The target was an NAD-dependent epimerase/dehydratase family protein from Campylobacter lari.

Target sequence: MLKFYIKESPDTIFTNLMLFNPYGIHETTLKIFSLWAKSVKDNESIKMIGSGKQKIDVTYVSDVVEAYDMLIKMCLEKKAESGAIYSSENKRYSIRELVNIFEQATNSKLQIEWDKKLPNSEIIQEPISYKTSNEIIQLHNWTPKIPLVNGMKIVFENIVL

Starting minibinder sequence: SLLEALFAGDPEALEEVRRALRELRDEPDPGADVLIYFQPEPGEDARPVAVVVRIPPELDPAARERLARIIMEAKARAGGAERHPSPIALRR

Modelled complex:
């Protein structure tokens, strides 16, 4: 995680929003859910790194936009701490849990091969950023509005890659 | 500066961002100029990706859709890890 801020002007507020795996429409390359959607469409198996027990935080892109909107309003109202990192942290799911949710949301079946043999790709169950609480301020007034089921269905129905 | 630190290894990207910021500063705006920044993991064969976006104080639905597209396009160009701090610069 890169953390820094620099005052370039006395009238400028510098702050940061920590993003957690945005997903949604407008993806121009395959990422986890669009990759899964394509594999279902093509009826192909897909290799996933690790055991799938690692947990990630994913946020639908419209909810990321809301986090930006909220933080910018806080800055304009001079309620944001200059130099702080704000977090749009959301509920975390294991990759295996996300597979189950995706299959239910899309009424499909994923053919996944879990590849535990890749060295240095073994993923620790909790991301480092989740554990750094003293320098990160949770954006507590922010609540994601798009359920995973809905967001995954939107990606699945709009895949064009 | 913050920008110099973000783009230490890529002076062309730095100048591109500086030009975008200068163009926005020529117009008064009650909102904010936001740098959306994705940095690849160390050791990846990719450069940092940044986009400067002018965000109005109120986002109507069309502006929200444009911002969503910009975020996802920047993420796609960046590759690598998808969790990066994103500086917000507010100029008033």
């Amino acid at each position: 995680m890169l953390k820094f801020y620099i005052k370039e002007s006395p009238d400028t507020i510098f702050t940061n929003l920590m993003l957690f795996n945005p997903y949604g429409i407008h993806e121009t390359t395959l990422k986890i859910f669009s990759l899964w959607a394509k594999s279902v469409k093509d009826n192909e198996s897909i290799k996933m790194i690790g055991s799938g027990k690692q947990k990630i935080d994913v946020t639908y892109v419209s909810d990321v936009v809301e986090a930006y909107d909220m933080l910018i309003k806080m800055c304009l109202e001079k309620k944001a701490e200059s130099g702080a990192i704000y977090s749009s942290e959301n509920k975390r799911y294991s990759i295996r849990e996300l597979v189950n949710i995706f299959e239910q949301a899309t009424n499909s079946k994923l053919q996944i091969e879990w590849d535990k043999k890749l060295p240095n790709s073994e993923i620790i169950q909790e991301p480092i950023s989740y554990k750094t609480s003293n320098e990160i301020i949770q954006l507590h007034n922010w609540t994601p509005k798009i359920p995973l089921v809905n967001g995954m269905k939107i990606v699945f129905e709009n895949i064009v890659l | 500066s913050l920008l110099e630190a973000l783009f230490a290894g890529d002076p062309e990207a730095l100048e591109e961002v500086r030009r975008a910021l200068r163009e926005l500063r020529d117009e008064p705006d009650p909102g904010a100029d936001v740098l959306i920044y994705f940095q690849p993991e160390p050791g990846e064969d990719a450069r940092p990706v940044a986009v400067v976006v002018r965000i109005p104080p109120e986002l109507d639905p069309a502006a929200r859709e444009r911002l969503a597209r910009i975020i996802m396009e920047a993420k796609a160009r960046a590759g690598g890890a998808e969790r990066h701090p994103s500086p917000i610069a507010l100029r008033r």

All structures and outcomes here came from computational prediction; none was measured in an assay.

## Design 1: P57L

Due to P57L, the predicted interaction was reinforced relative to the starting binder, the first template. Pro57, in a binder loop, had only grazed target Asp69, Lys73 and Leu76. Leu57 packed against target Leu76 in a shifted pose, probably because its longer nonpolar side chain reached farther than the proline ring. This design became the template.

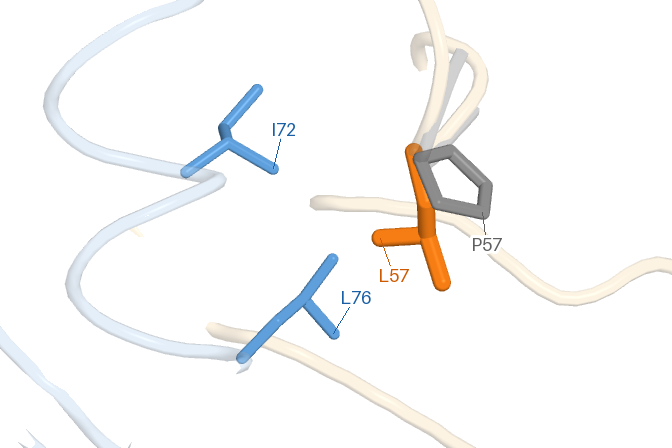
P57L beside target Ile72 and Leu76, with the old side chain in gray, the new one in orange and target residues in blue. Dashes in these pictures mark polar contacts in a single prediction; the text goes by what most predictions agree on, which may be fewer bonds.

## Design 2: R83S

Judged against the template, the R83S variant's predicted hold was neither firmer nor looser. Neither arginine nor serine kept a lasting target contact from this loop position. The pose shifted, and binder Ala32, Asp33 and Leu35 picked up contacts with target Ile13, Thr15 and Phe14 respectively, without net benefit. The template kept Arg83.

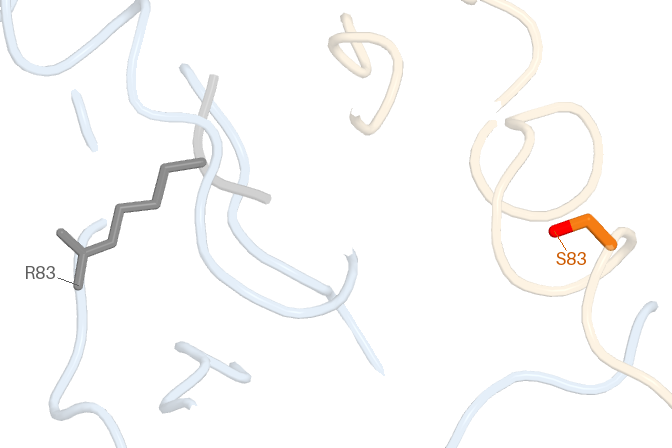
R83S, with no target residue near enough to be drawn.

## Design 3: D33P

With D33P, the complex was expected to form less readily. Asp33, in the binder's first strand, had brushed target Tyr5, and Pro33 brushed target Phe4 and Tyr5, which explained little. Proline lacks a backbone NH and restricts backbone shape, so it may have suited the strand poorly. The change was dropped.

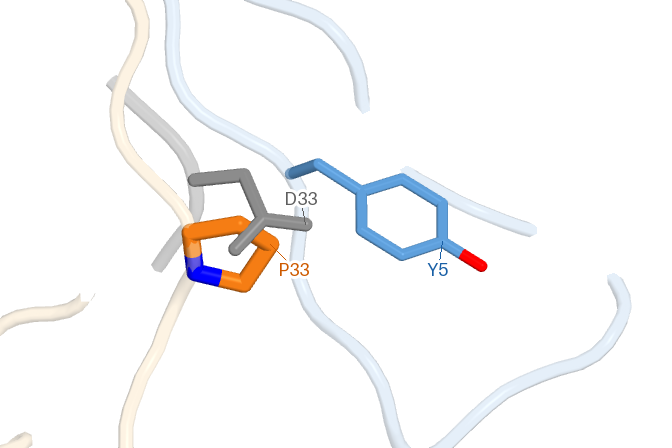
D33P, shown with target Tyr5.

## Design 4: L3M

Introducing L3M left the binder's predicted affinity about the same. Leu3, in the binder's first helix, had rested on target Met1, whereas the methionine found no consistent partner. Binder Arg25 also stopped packing against target Glu8 as the pose moved. Neither packing contact appeared essential in this template, which stayed as it was.

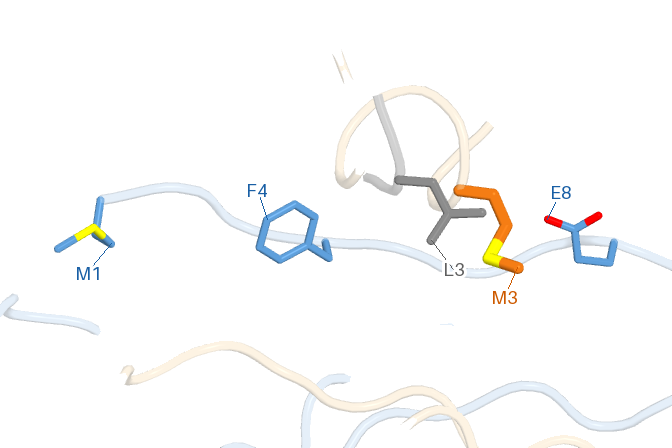
L3M, shown with target Met1, Phe4 and Glu8.

## Design 5: R83N

As for R83N, the variant was predicted to bind much like the template. Asparagine made glancing contact with target Leu35 where arginine had held nothing steadily, and binder Arg25 lost its packing on target Glu8. Together with R83S, this suggested that the loop did not need a positive charge here. The change was not kept.

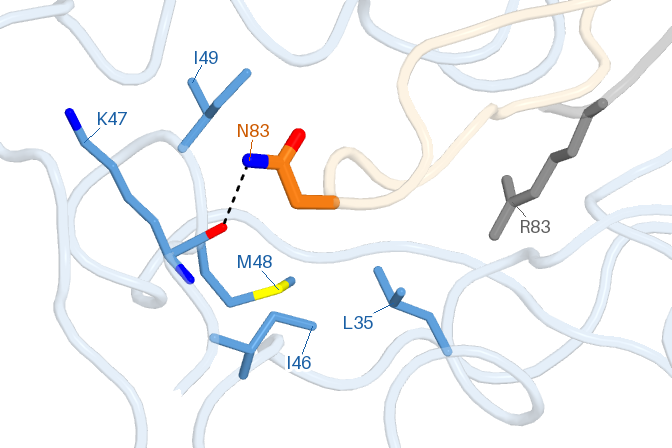
R83N, shown with target Leu35, Ile46, Lys47, Met48 and Ile49.

## Design 6: V34Y

Due to V34Y, the modelled interaction was undermined. Val34, in the binder's first strand, had packed against target Tyr68; tyrosine kept that contact and also reached target Ile72. The extra contact did not explain the decline, although accommodating the large ring may have pushed the binder into a poorer pose. The template retained valine.

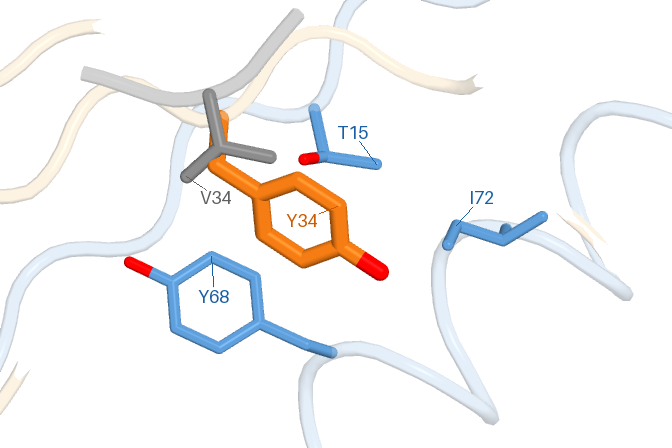
V34Y, shown with target Thr15, Tyr68 and Ile72.

## Design 7: A32G

Compared with the template, the A32G variant had a looser predicted hold. Ala32, also in the binder's first strand, had sat against target Ile72. Glycine lost that contact, and binder Ile55 came away from the same residue. Removing the methyl group probably cost nonpolar packing and may have made the strand more flexible. Alanine stayed.

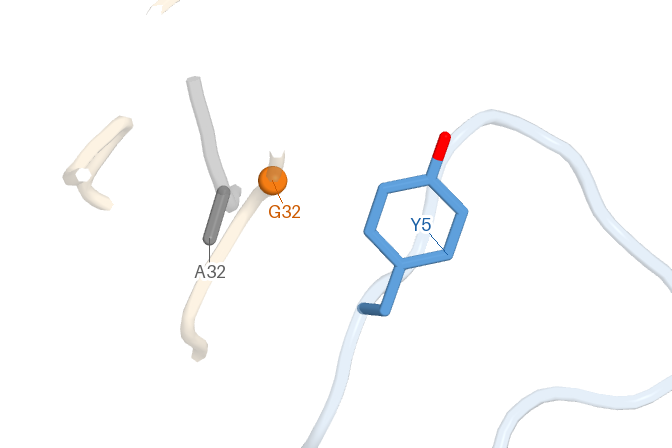
A32G, shown with target Tyr5.

## Design 8: L6F

With L6F, the complex was expected to form more readily. Leu6, in the binder's first helix, had made no lasting target contact, but Phe6 packed against target Asn16, Met18 and Ile85. The broad aromatic ring plausibly covered a patch that leucine could not reach.

In the shifted pose, binder Ala32 met target Ile13, while binder Asp33 packed against target Phe14 and formed a backbone-to-backbone hydrogen bond with target Thr15. Similar strand contacts had appeared with R83S to no advantage, pointing to the ring as the likelier source of the gain. This design, carrying P57L and L6F, became the template.

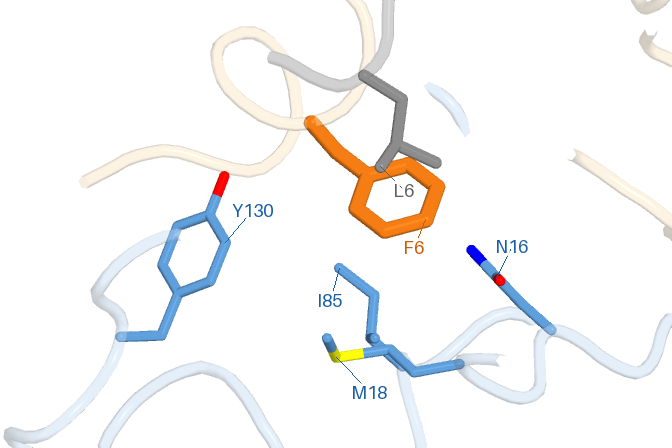
L6F, shown with target Asn16, Met18, Ile85 and Tyr130.

## Design 9: E65D

Introducing E65D lowered the predicted affinity. Glu65, in the binder's third helix, had both hydrogen-bonded to target His26 and packed against it. Aspartate, one methylene shorter, kept only the hydrogen bond, suggesting that length mattered beyond charge. The binder's C-terminal loop gained contacts as the pose moved, but its Phe6 left target Ile85 and its Leu21 left target Phe14. The change was dropped.

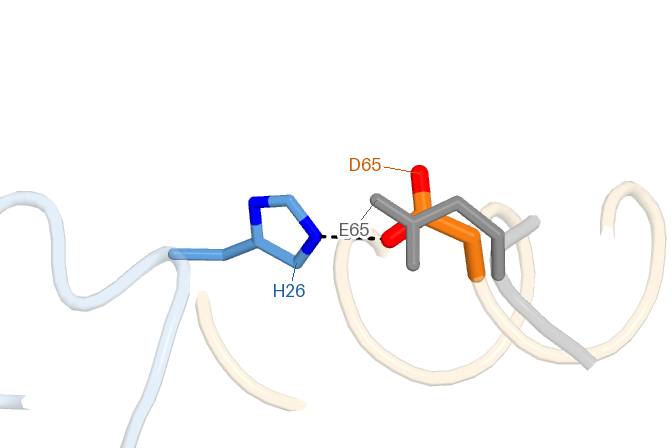
E65D, shown with target His26.

## Design 10: A68E

As for A68E, the variant was predicted to bind far more loosely. Ala68, in the binder's third helix, had fitted against target Val61. Glutamate held no consistent contact, and the binder adopted a different pose altogether. A larger, charged side chain probably could not be buried against this nonpolar spot. The template kept alanine.

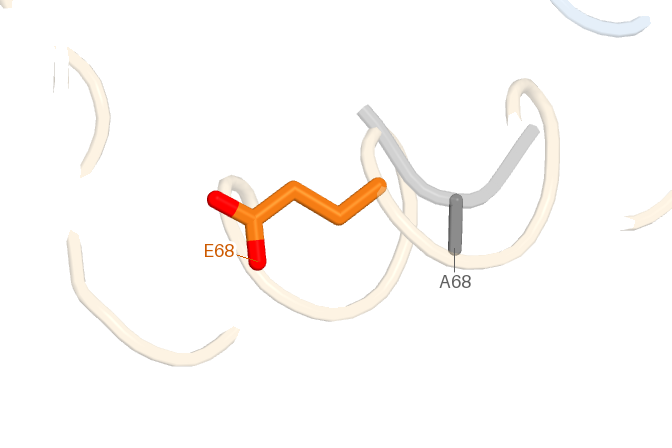
A68E, with no target residue close enough to appear.

## Design 11: L67I

Due to L67I, the computed interaction was weakened. Leu67, in the binder's third helix, had touched both target Val65 and Tyr68, while isoleucine reached only Val65. Branching nearer the backbone apparently fitted this surface less well. The binder's first helix gained contacts with target Phe4 and Tyr5, but its first strand lost a hydrogen bond to target Thr15 and packing on Asn16. Leucine was retained.

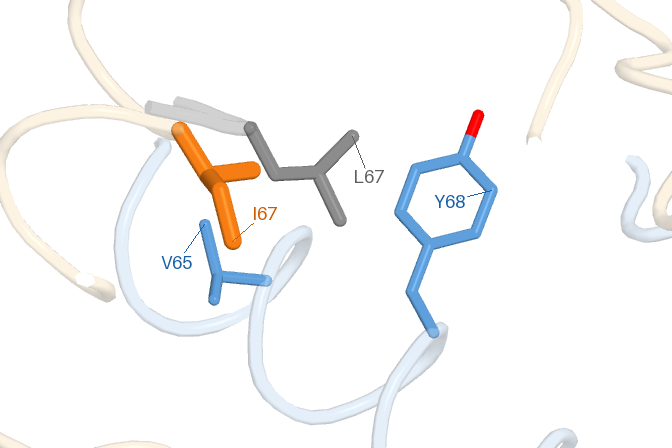
L67I, shown with target Val65 and Tyr68.

## Design 12: V52M

Judged against the template, the V52M variant's predicted hold was looser. Both side chains contacted target Phe14 from the binder's second strand. With methionine, however, binder Leu21 and Leu35 lost contact with that ring, and binder Ile88 lost its backbone hydrogen bond with target Lys47. The longer side chain may have crowded its neighbors away. The change was discarded.

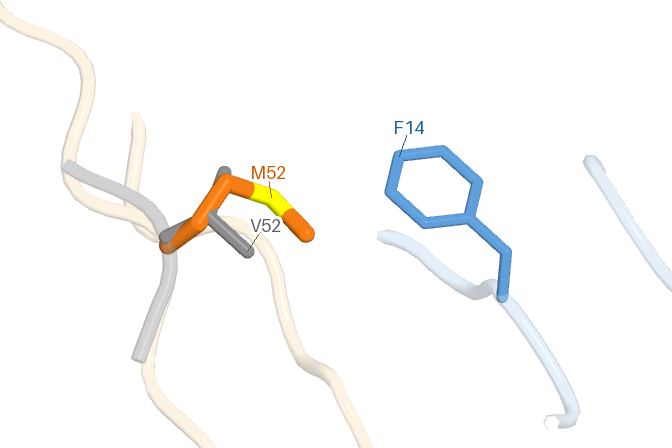
V52M, shown with target Phe14.

## Design 13: L14A

With L14A, the complex was expected to form about as readily. Neither leucine nor alanine engaged the target steadily from this site in the binder's second helix, which probably explained the tolerance. Binder Ile88 lost its backbone bond with target Lys47, and binder Leu90 its contact with target Glu113, at no evident cost. The template was unchanged.

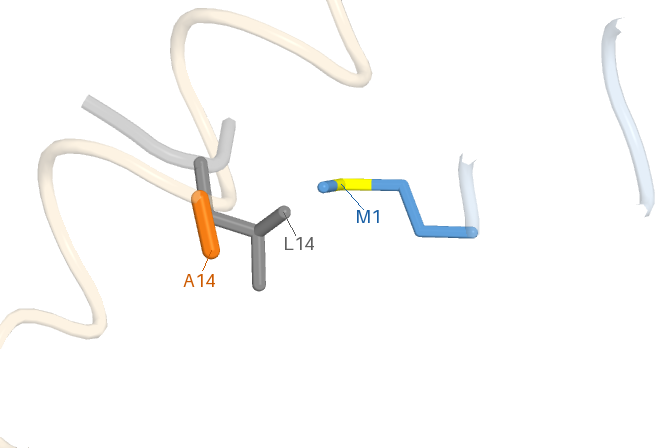
L14A, shown with target Met1.

## Design 14: R92N

Introducing R92N reduced the predicted affinity. The binder's terminal Arg92 had only skimmed target Glu44 and Ser45, and asparagine made no stable contact. Losing a weak attraction to Glu44 may have contributed, though such light contacts left the cause uncertain. The shifted pose also separated binder Leu21 from target Tyr5, and binder Ala32 and Asp33 from target Ile13. Arginine stayed.

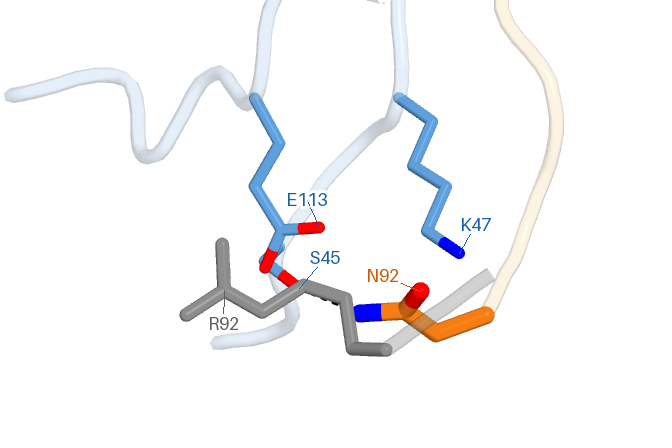
R92N, shown with target Ser45, Lys47 and Glu113.

## Design 15: R25S

As for R25S, predicted binding was much looser. Arg25, in the binder's second helix, had packed against target Glu8 and formed a salt bridge with it. Short, neutral serine did neither, and losing the charge pair probably freed this side of the binder. Binder Phe7 gained contacts with target Asn16 and Tyr130, while binder Phe6 left target Ile85. The change was dropped.

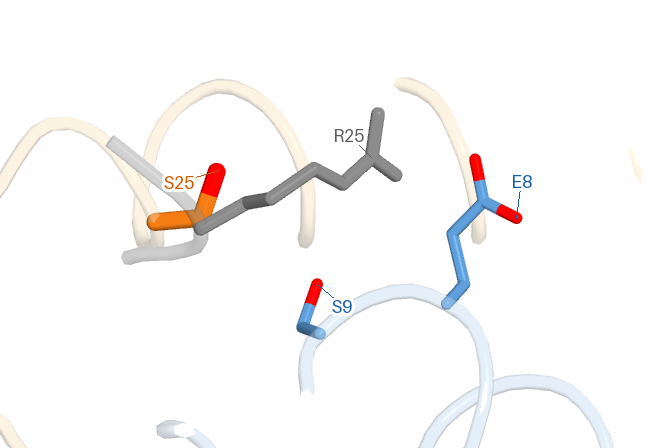
R25S, shown with target Glu8 and Ser9.

## Design 16: L90Y

Due to L90Y, the predicted interaction was undermined. Leu90, in the binder's C-terminal loop, had lain against target Lys47 and Glu113, whereas tyrosine merely grazed target Thr15. Binder Ala32 and Asp33 also lost contacts along target Ile13 to Thr15. The larger ring may not have fitted where leucine lay. The template kept leucine.

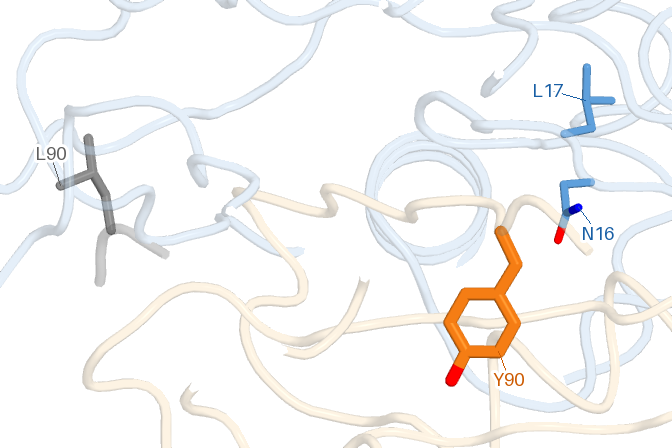
L90Y, shown with target Asn16 and Leu17.

## Design 17: A5W

Relative to the template, the A5W variant's modelled hold was looser. Ala5, in the binder's first helix, had no regular target partner, and tryptophan reached target Thr132. Meanwhile binder Phe6 left target Ile85, binder Leu35 left target Asn16, and binder Asp33 lost a hydrogen bond to target Thr15. The bulky ring seemingly gained its contact at the expense of more useful ones. The change was not kept.

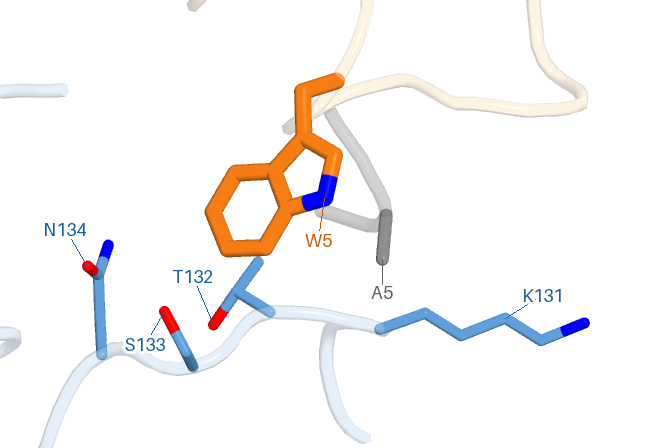
A5W, shown with target Lys131, Thr132, Ser133 and Asn134.

## Final template

Design 8, carrying P57L and L6F, was the best overall, with predicted binding far better than that of the starting binder and a confidently modelled interface.

Final sequence: SLLEAFFAGDPEALEEVRRALRELRDEPDPGADVLIYFQPEPGEDARPVAVVVRIPLELDPAARERLARIIMEAKARAGGAERHPSPIALRR

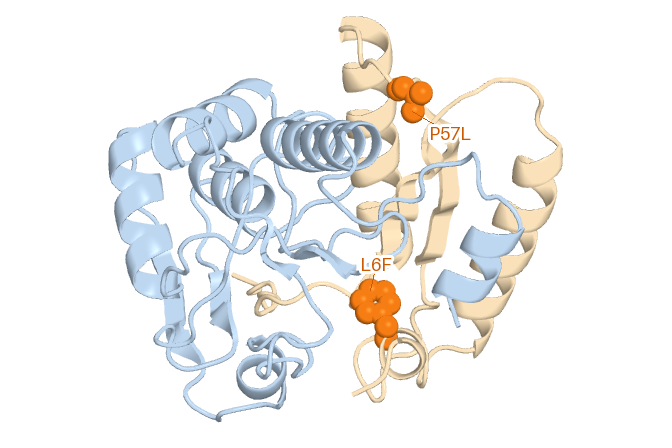
The whole final complex, with the target in pale blue, the binder in pale orange and the P57L and L6F side chains as orange spheres.

## What the predictions favored

The predictions favored a closely fitted third helix. Binder Leu67, Ala68, Ile71 and Met72 covered a largely nonpolar target surface including Pro22, Val61, Val65 and Tyr68, with leucine preferred at 67 and a small, uncharged residue at 68. Alongside, binder Glu65 had the length to lie against target His26. Salt bridges joined binder Arg64 to target Glu66 and Asp69, and binder Lys75 to target Glu27, although binder positions 64, 71, 72 and 75 were never varied.

In the binder's strands, compact nonpolar side chains were favored: Ala32 on target Ile13 and Ile72, Val34 on target Tyr68, and Val52 on target Phe14. Binder Asp33 paired its backbone with target Ile13 and Thr15. Farther out, the predictions favored an aromatic ring at binder position 6, leucines at 57 and 90, arginine at 92, and especially a long, positive side chain at 25 facing target Glu8. Binder positions 14 and 83 tolerated the changes tried.

The predictions weighed most heavily against putting glutamate at binder position 68 or giving up the Arg25 salt bridge. They also disfavored glycine at 32, proline at 33, and extra bulk at 5, 34, 52 or 90, even where the larger side chain made a new contact.